Researcher: The target is a WXG100 family type VII secretion target from Chloroflexota, and the site lies along its helices.

Its sequence is: MTTLHFDMDAGYQTADQIKAFRENVHEQLRALSARVNNQFVGGEWQGQAAEAFRTEFNDWANYQLLPQLNALESLELALRTHVDNWGQTSSSFMP

The starting nanobody is: QVQLVESGGGLVQAGGSLRLSCAASGLTSSLIIRGWFRQAPGKEREFVAAIEWDGSTEYADSVKGRFTISRDNSKNTQYLQMNSLKPEDTAVYYCAAGAVSGYYSSPGFGYWGQGTQVTVSS

Predicted starting complex, target first:
């Protein structure tokens, strides 16, 4: 027999960790973008191959990474919704 | 499916003001870079303003002190307040969004609106 249980504190804590992970990825991307776009390509490495690399990097960030960060944000919000709904149900039980 | 839609363009006298809006859908990350570009007839698209996810802003020299970029993340919307408009500001204005920080060139943005015309008469 399985008992239904939901730890509201653990739920919010997990959602907070997902948020922190998204923010860490973005902070690292910010540093990497500055390195690639503003220092490496067109500065330390020049030419047609360097510009092709810049294009590949920017396309990856915009069309691969950003949609995944968007999906992860949706996952965080879904979890927060579950925790909120559980809290609302518990509150209704407490006359 | 990402969609950016500009509004607020129009005809205005020199010295006047306009506020542009850009509503985004399909792109809900709070970690996006938002930008405005413009393109005058016969010219290349040029950077106007950007706002980073942390709220920091950058402007083209030609618009500093006259234009202000802002955003409302709860409405997934960005704005461009354009004051002290000049005939030289006449262009199609495009909103843009992406993940690439600190590189405010057209290739650095992945998502674009259709554009809204701003015309400043002398």
């Amino acid at each position: 027999m399985t008992t239904l249980h939901f730890d509201m504190d653990a739920g919010y804590q997990t959602a907070d960790q997902i948020k922190a992970f998204r923010e860490n990825v973005h902070e690292q991307l910010r540093a990497l973008s500055a390195r690639v776009n503003n220092q490496f390509v067109g500065g330390e490495w020049q030419g047609q191959a360097a510009e092709a690399f810049r294009t590949e990097f920017n396309d990856w960030a915009n069309y691969q990474l950003l949609p995944q960060l968007n999906a992860l944000e949706s996952l965080e919000l879904a979890l927060r919704t579950h925790v909120d709904n559980w809290g609302q149900t518990s509150s209704s039980f407490m006359p | 499916q990402v969609q950016l839609v500009e509004s607020g363009g129009g005809l205005v006298q020199a010295g006047g003001s306009l506020r542009l809006s850009c509503a985004a859908s399909g792109l809900t990350s709070s970690l996006i870079i938002r930008g405005w570009f413009r393109q005058a007839p016969g010219k290349e698209r040029e950077f106007v303003a950007a706002i980073e996810w942390d709220g920091s802003t950058e402007y083209a020299d030609s618009v500093k002190g006259r234009f202000t970029i802002s955003r409302d993340n709860s409405k997934n919307t960005q704005y461009l307040q354009m004051n002290s408009l000049k005939p030289e500001d006449t262009a199609v204005y495009y909103c843009a969004a992406g993940a690439v920080s600190g590189y405010y060139s057209s290739p650095g943005f992945g998502y674009w609106g259709q554009g809204t015309q701003v015309t400043v008469s002398s």

Numbering is sequential along each chain, not by an antibody scheme.

Modeller: All structures and binding effects here are computed, not measured. Each mutant is made from, and compared with, the best nanobody so far: the template.

Researcher: What comes of tryptophan in place of Gly110 and glutamine in place of Tyr111, in CDR3?

Modeller: Computed binding goes down sharply. In the template, both positions contact target Tyr63, and Tyr111 also hydrogen-bonds to the backbone of target Asn62. The mutant cannot be placed reliably; added bulk or the lost ring could be responsible.

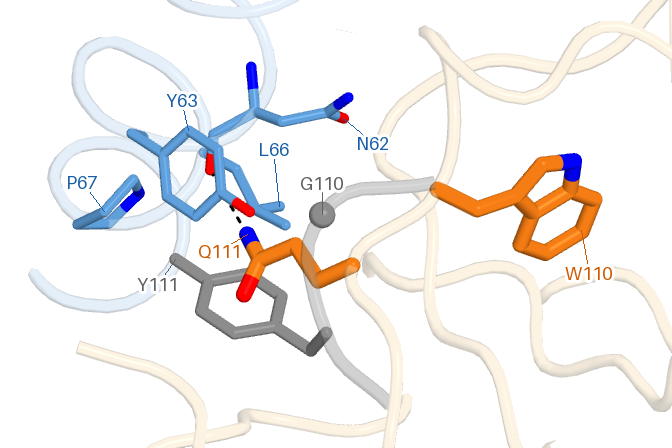
Trp110 and Gln111 near target Asn62, Tyr63 and Leu66, with old side chains gray, new ones orange and target residues blue. These views use one predicted model apiece and draw its polar contacts as dashes; the discussion ignores those that don't recur across predictions.

Researcher: And asparagine in place of Pro107, with alanine in place of Gly108?

Modeller: The predicted effect is positive, and this becomes the template. Pro107 only grazes target Asn58, whereas Asn107 makes a backbone hydrogen bond to it. Position 108 keeps its backbone bond to target Asn62. Removing proline's constraint may let CDR3 settle, though either mutation could contribute.

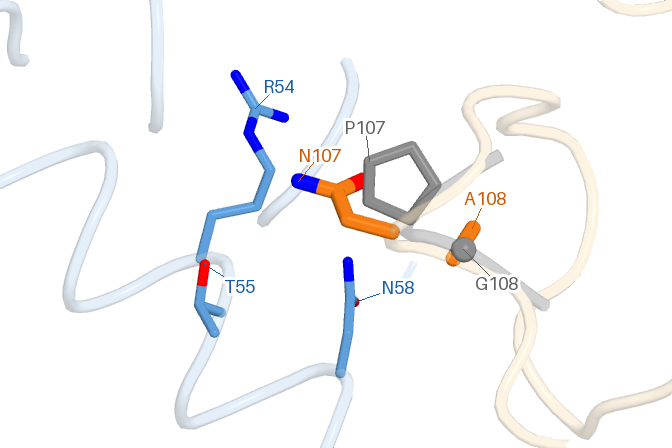
Asn107 and Ala108 beside target Arg54, Thr55 and Asn58.

Researcher: What about tyrosine in place of Gly98 and alanine in place of Asn107?

Modeller: Computed binding goes far down, with no dependable pose. Gly98, in CDR3, lightly touches target Asn62 and Leu66, so a ring may not fit there. The bond from position 107 to target Asn58 may also suffer.

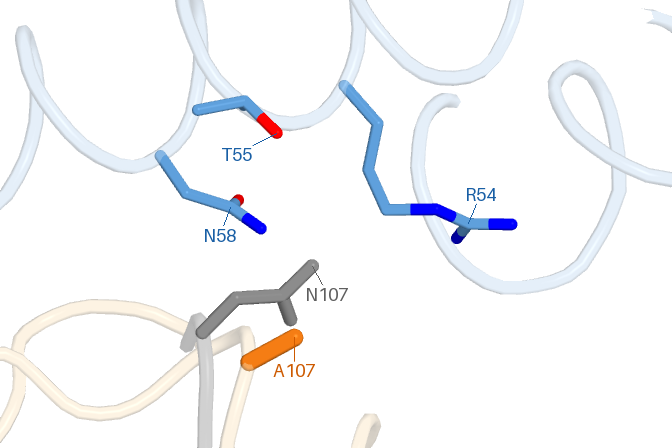
Ala107 with target Arg54, Thr55 and Asn58.

Researcher: In CDR1, asparagine in place of Thr28?

Modeller: Computed binding holds level, so the template stays. Its Thr28 only brushes target Asn70 and Glu73. Asparagine hydrogen-bonds to both, but such bonds may merely replace bonds to water.

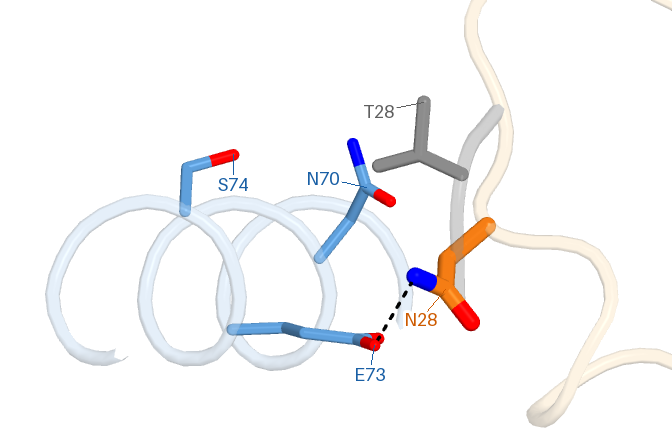
Asn28 near target Asn70, Glu73 and Ser74.

Researcher: Valine in place of both Thr28 and Leu31?

Modeller: The predicted effect is neutral, and neither is kept. Val28 rests against target Asn70 and Glu73. Position 31 still holds target His26 but trades Arg22 and Glu23 for Leu69, so gains and losses may cancel.

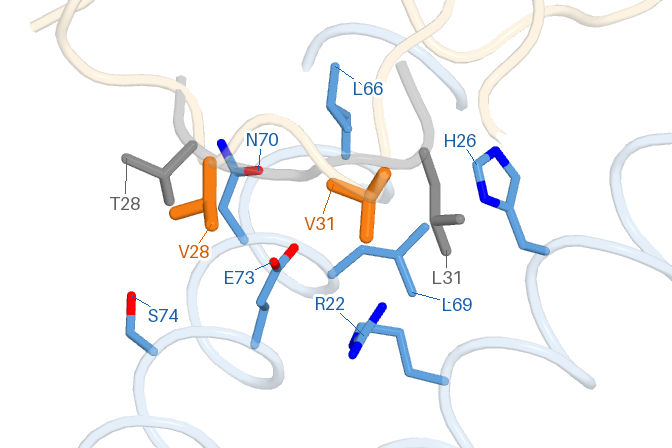
Val28 and Val31 with target His26, Leu69, Asn70 and Glu73.

Researcher: Phenylalanine in place of Leu27, with asparagine in place of Ser29?

Modeller: Computed binding is essentially unchanged, as is the template. Either hydrophobic side chain at 27 covers target Leu66. Position 29 gives up backbone bonds to target Asn70 and Glu73 and simply leans on Glu73.

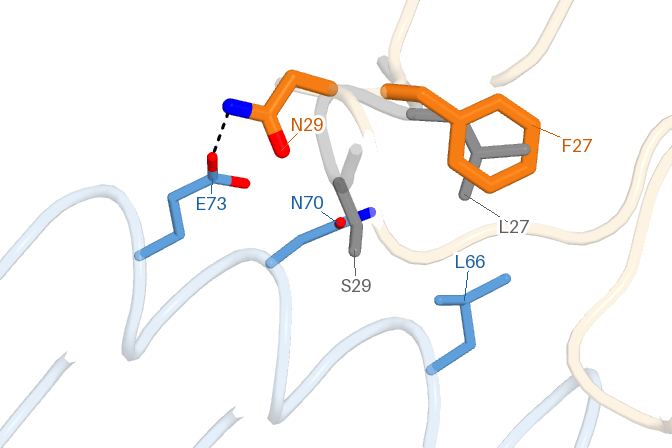
Phe27 and Asn29 beside target Leu66, Asn70 and Glu73.

Researcher: In CDR3, arginine in place of Gly102 and valine in place of Tyr111?

Modeller: The predicted effect is strongly negative, and no trustworthy pose emerges. Gly102's backbone bond to target Asn38 may need glycine's flexibility, while valine is probably a poor substitute for a ring against target Tyr63.

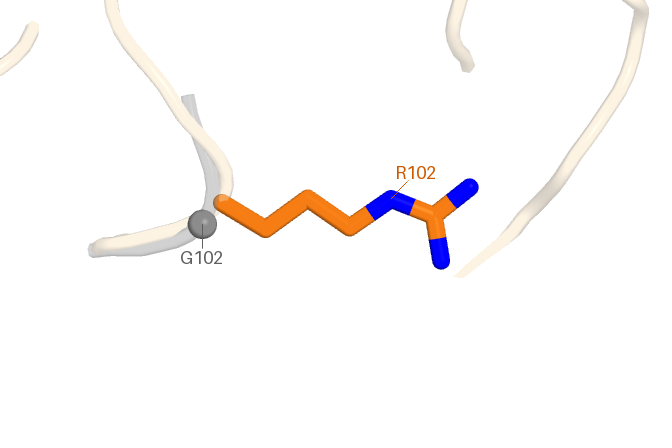
Arg102, with no target residue close enough to be drawn.

Researcher: Phenylalanine in place of Val100 and methionine in place of Tyr111?

Modeller: Computed binding goes down steeply. Val100 sits against target Asn58, and phenylalanine also reaches Ser33, Phe57, Ala61 and Asn62. But Met111 abandons target Asn62 and Tyr63 for Leu66, and the nanobody's Leu27, Ser101 and Tyr103 lose contacts. Broader local packing seems not to repay the wider disturbance.

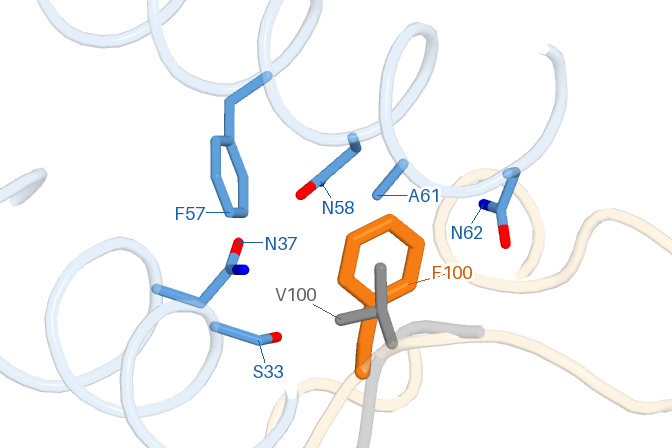
Phe100 among target Ser33, Phe57, Asn58, Ala61 and Asn62.

Researcher: Histidine in place of Gly102, with aspartate in place of Tyr103?

Modeller: That has a large negative predicted effect, leaving the pose uncertain. Tyr103 lies against target Asn37 and Arg54 and hydrogen-bonds to the latter. Aspartate complements arginine's charge but lacks the ring's surface, and histidine may disrupt the backbone bond to target Asn38.

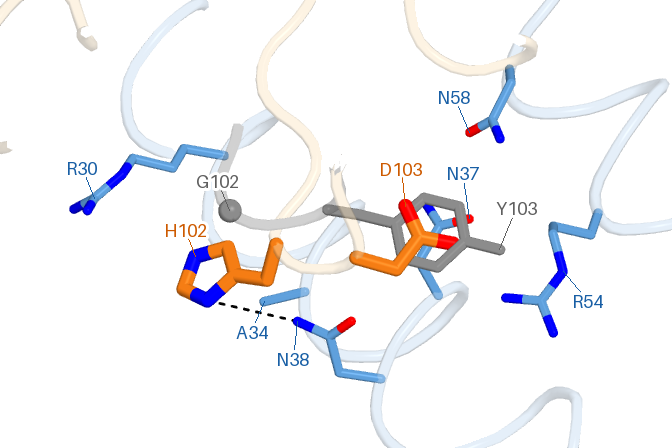
His102 and Asp103 near target Asn37, Asn38 and Arg54.

Researcher: Aspartate in place of Leu31 and tryptophan in place of Asn107?

Modeller: Computed binding goes down. Asp31 exchanges leucine's packing on target Arg22, Glu23 and His26 for a salt bridge with Arg22, while Trp107 loses the backbone bond to target Asn58. This pair alone cannot show which is costly.

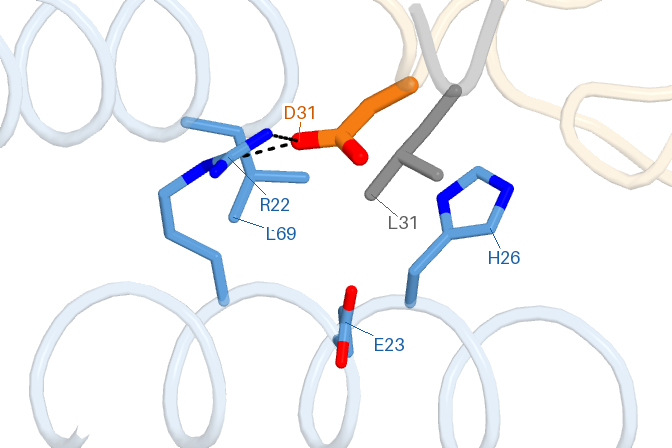
Asp31 with target Arg22, Glu23 and His26.

Researcher: Isoleucine in place of both Asn107 and Ala108?

Modeller: The predicted effect is heavily negative. Ile108 retains the backbone bond to target Asn62, but Ile107 leaves target Asn58 for Arg54. The nanobody's Val100, Gly102 and Tyr103 lose contacts too, suggesting that the branched side chains distort CDR3.

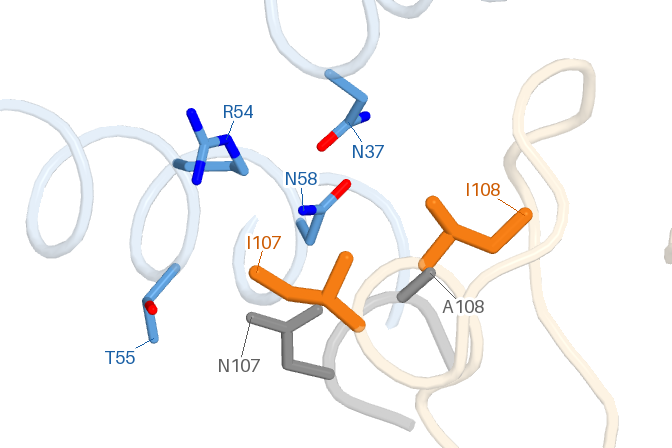
Ile107 and Ile108 beside target Arg54, Thr55 and Asn58.

Researcher: Threonine in place of Ala99, with tyrosine in place of Asn107?

Modeller: Computed binding goes down a long way. Thr99 keeps alanine's contacts with target Ala61, Asn62 and Leu66 and adds Leu29, perhaps burying a hydroxyl among nonpolar groups. Tyr107, like the other bulky replacements there, loses the bond to target Asn58.

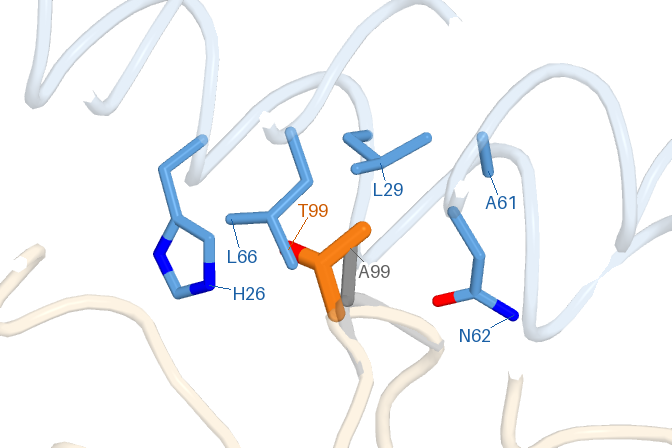
Thr99 among target Leu29, Ala61, Asn62 and Leu66.

Researcher: Aspartate in place of Gly98 and serine in place of Ala108?

Modeller: The predicted effect is very negative, without a reliable pose to explain it. A charge near target Leu66 may be unwelcome, or serine may unsettle the backbone bond to target Asn62.

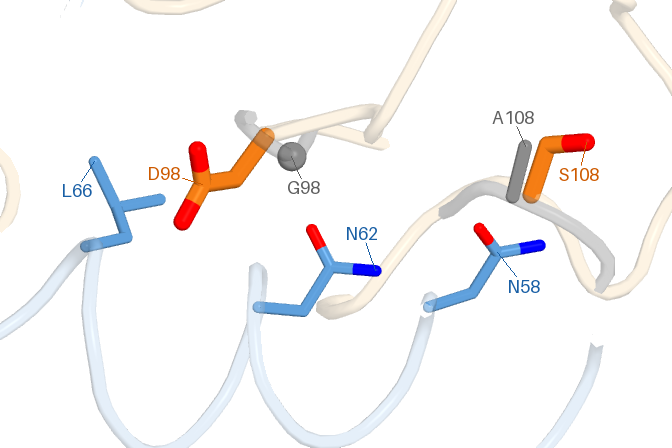
Asp98 and Ser108 laid onto the template's pose, near target Asn58, Asn62 and Leu66.

Researcher: Arginine in place of Trp53, in CDR2, and isoleucine in place of Ala99?

Modeller: Computed binding goes up, and both join the template. Ile99 keeps alanine's contacts and adds target His26 and Leu29, plausibly filling a largely hydrophobic patch. Arg53 stays against target His26 but loses tryptophan's contact with Arg30. Their contributions cannot be separated.

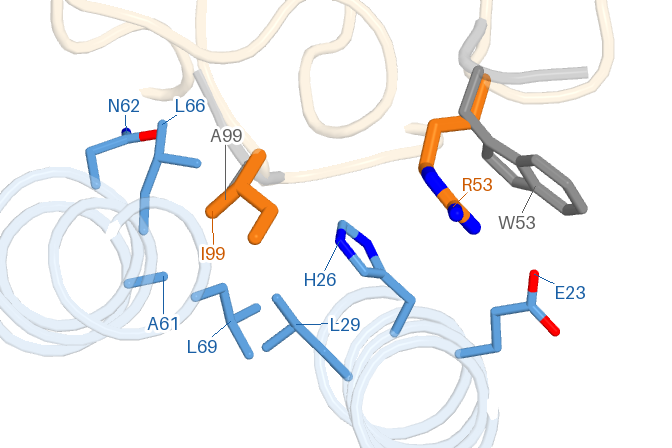
Arg53 and Ile99 with target Glu23, His26, Leu29 and Leu66.

Researcher: Threonine in place of Val100 and histidine in place of Phe109?

Modeller: The predicted effect is severely negative. Thr100 adds a hydrogen bond to target Asn62, and His109 meets target Thr55, whereas phenylalanine only skims Asn62. However, the nanobody's Thr28, Tyr103 and Asn107 lose hydrogen bonds, so the loops may have shifted.

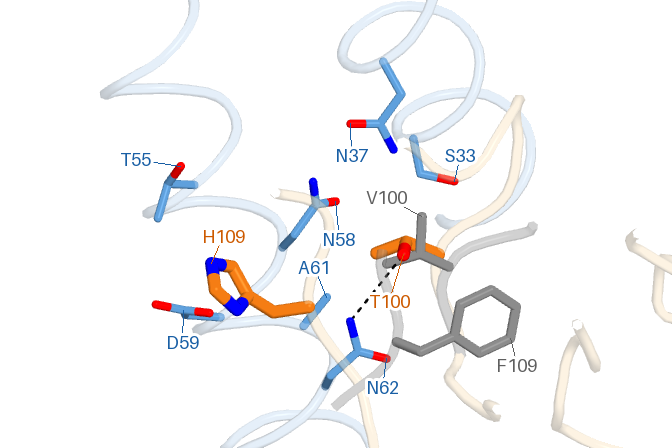
Thr100 and His109 near target Ser33, Thr55, Asn58 and Asn62.

Researcher: And aspartate in place of Leu31 by itself?

Modeller: Computed binding goes up, and the mutation is kept. In this template, Leu31 touches target His26, Leu66, Leu69 and Asn70. Aspartate instead forms a salt bridge with target Arg22 and a hydrogen bond to His26. The earlier decline may therefore reflect Trp107, although the template has also changed.

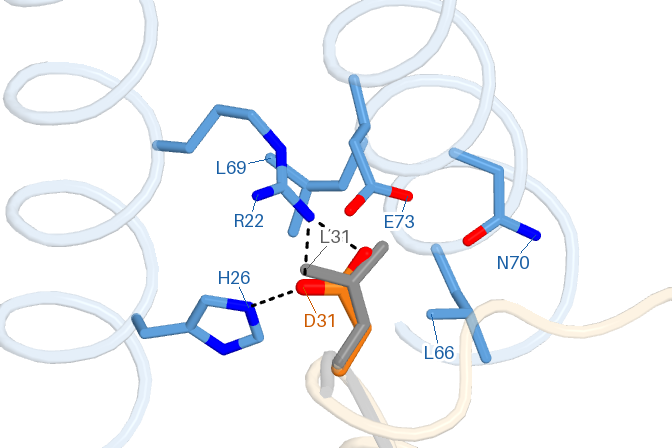
Asp31 beside target Arg22, His26 and Leu69.

Researcher: Which design is best overall?

Modeller: The one carrying Asp31, Arg53, Ile99, Asn107 and Ala108. Its computed binding is far above the starting nanobody's, and its interface is confidently predicted.

Its sequence is: QVQLVESGGGLVQAGGSLRLSCAASGLTSSDIIRGWFRQAPGKEREFVAAIERDGSTEYADSVKGRFTISRDNSKNTQYLQMNSLKPEDTAVYYCAAGIVSGYYSSNAFGYWGQGTQVTVSS

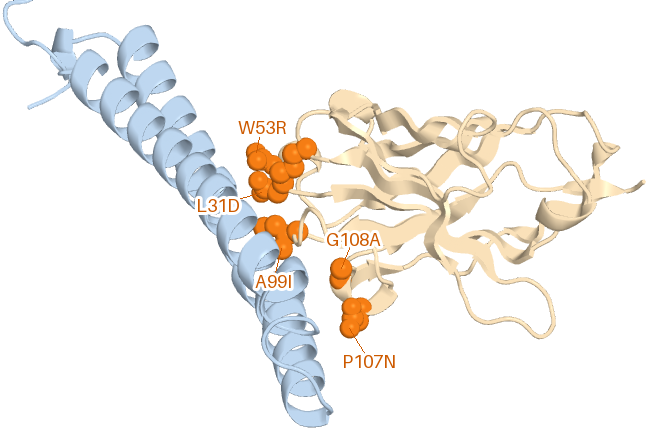
The final complex, target pale blue and nanobody pale orange, with side chains that differ from the start as orange spheres.

Researcher: So what does this target want from a binder?

Modeller: The predictions favor hydrophobic side chains at 27 and 99 against target Leu66, with Ile99 also reaching Leu29 and Ala61. Nearby, complementary charges appear to suit: Asp31 pairs with target Arg22 and, in the final model, Arg53 with target Glu23. They also favor keeping Tyr103 against target Arg54 and Tyr111 against target Tyr63, along with backbone bonds from Gly102, Asn107 and Ala108 to target Asn38, Asn58 and Asn62, respectively.

Positions 27 to 29 tolerate the mutations tried. The predictions discourage replacing Gly98, Gly102, Gly110, Val100 or those tyrosines, and putting bulk at 107, though that evidence comes from paired mutations. New contacts seem worth little when they disturb CDR3's existing hydrogen bonds.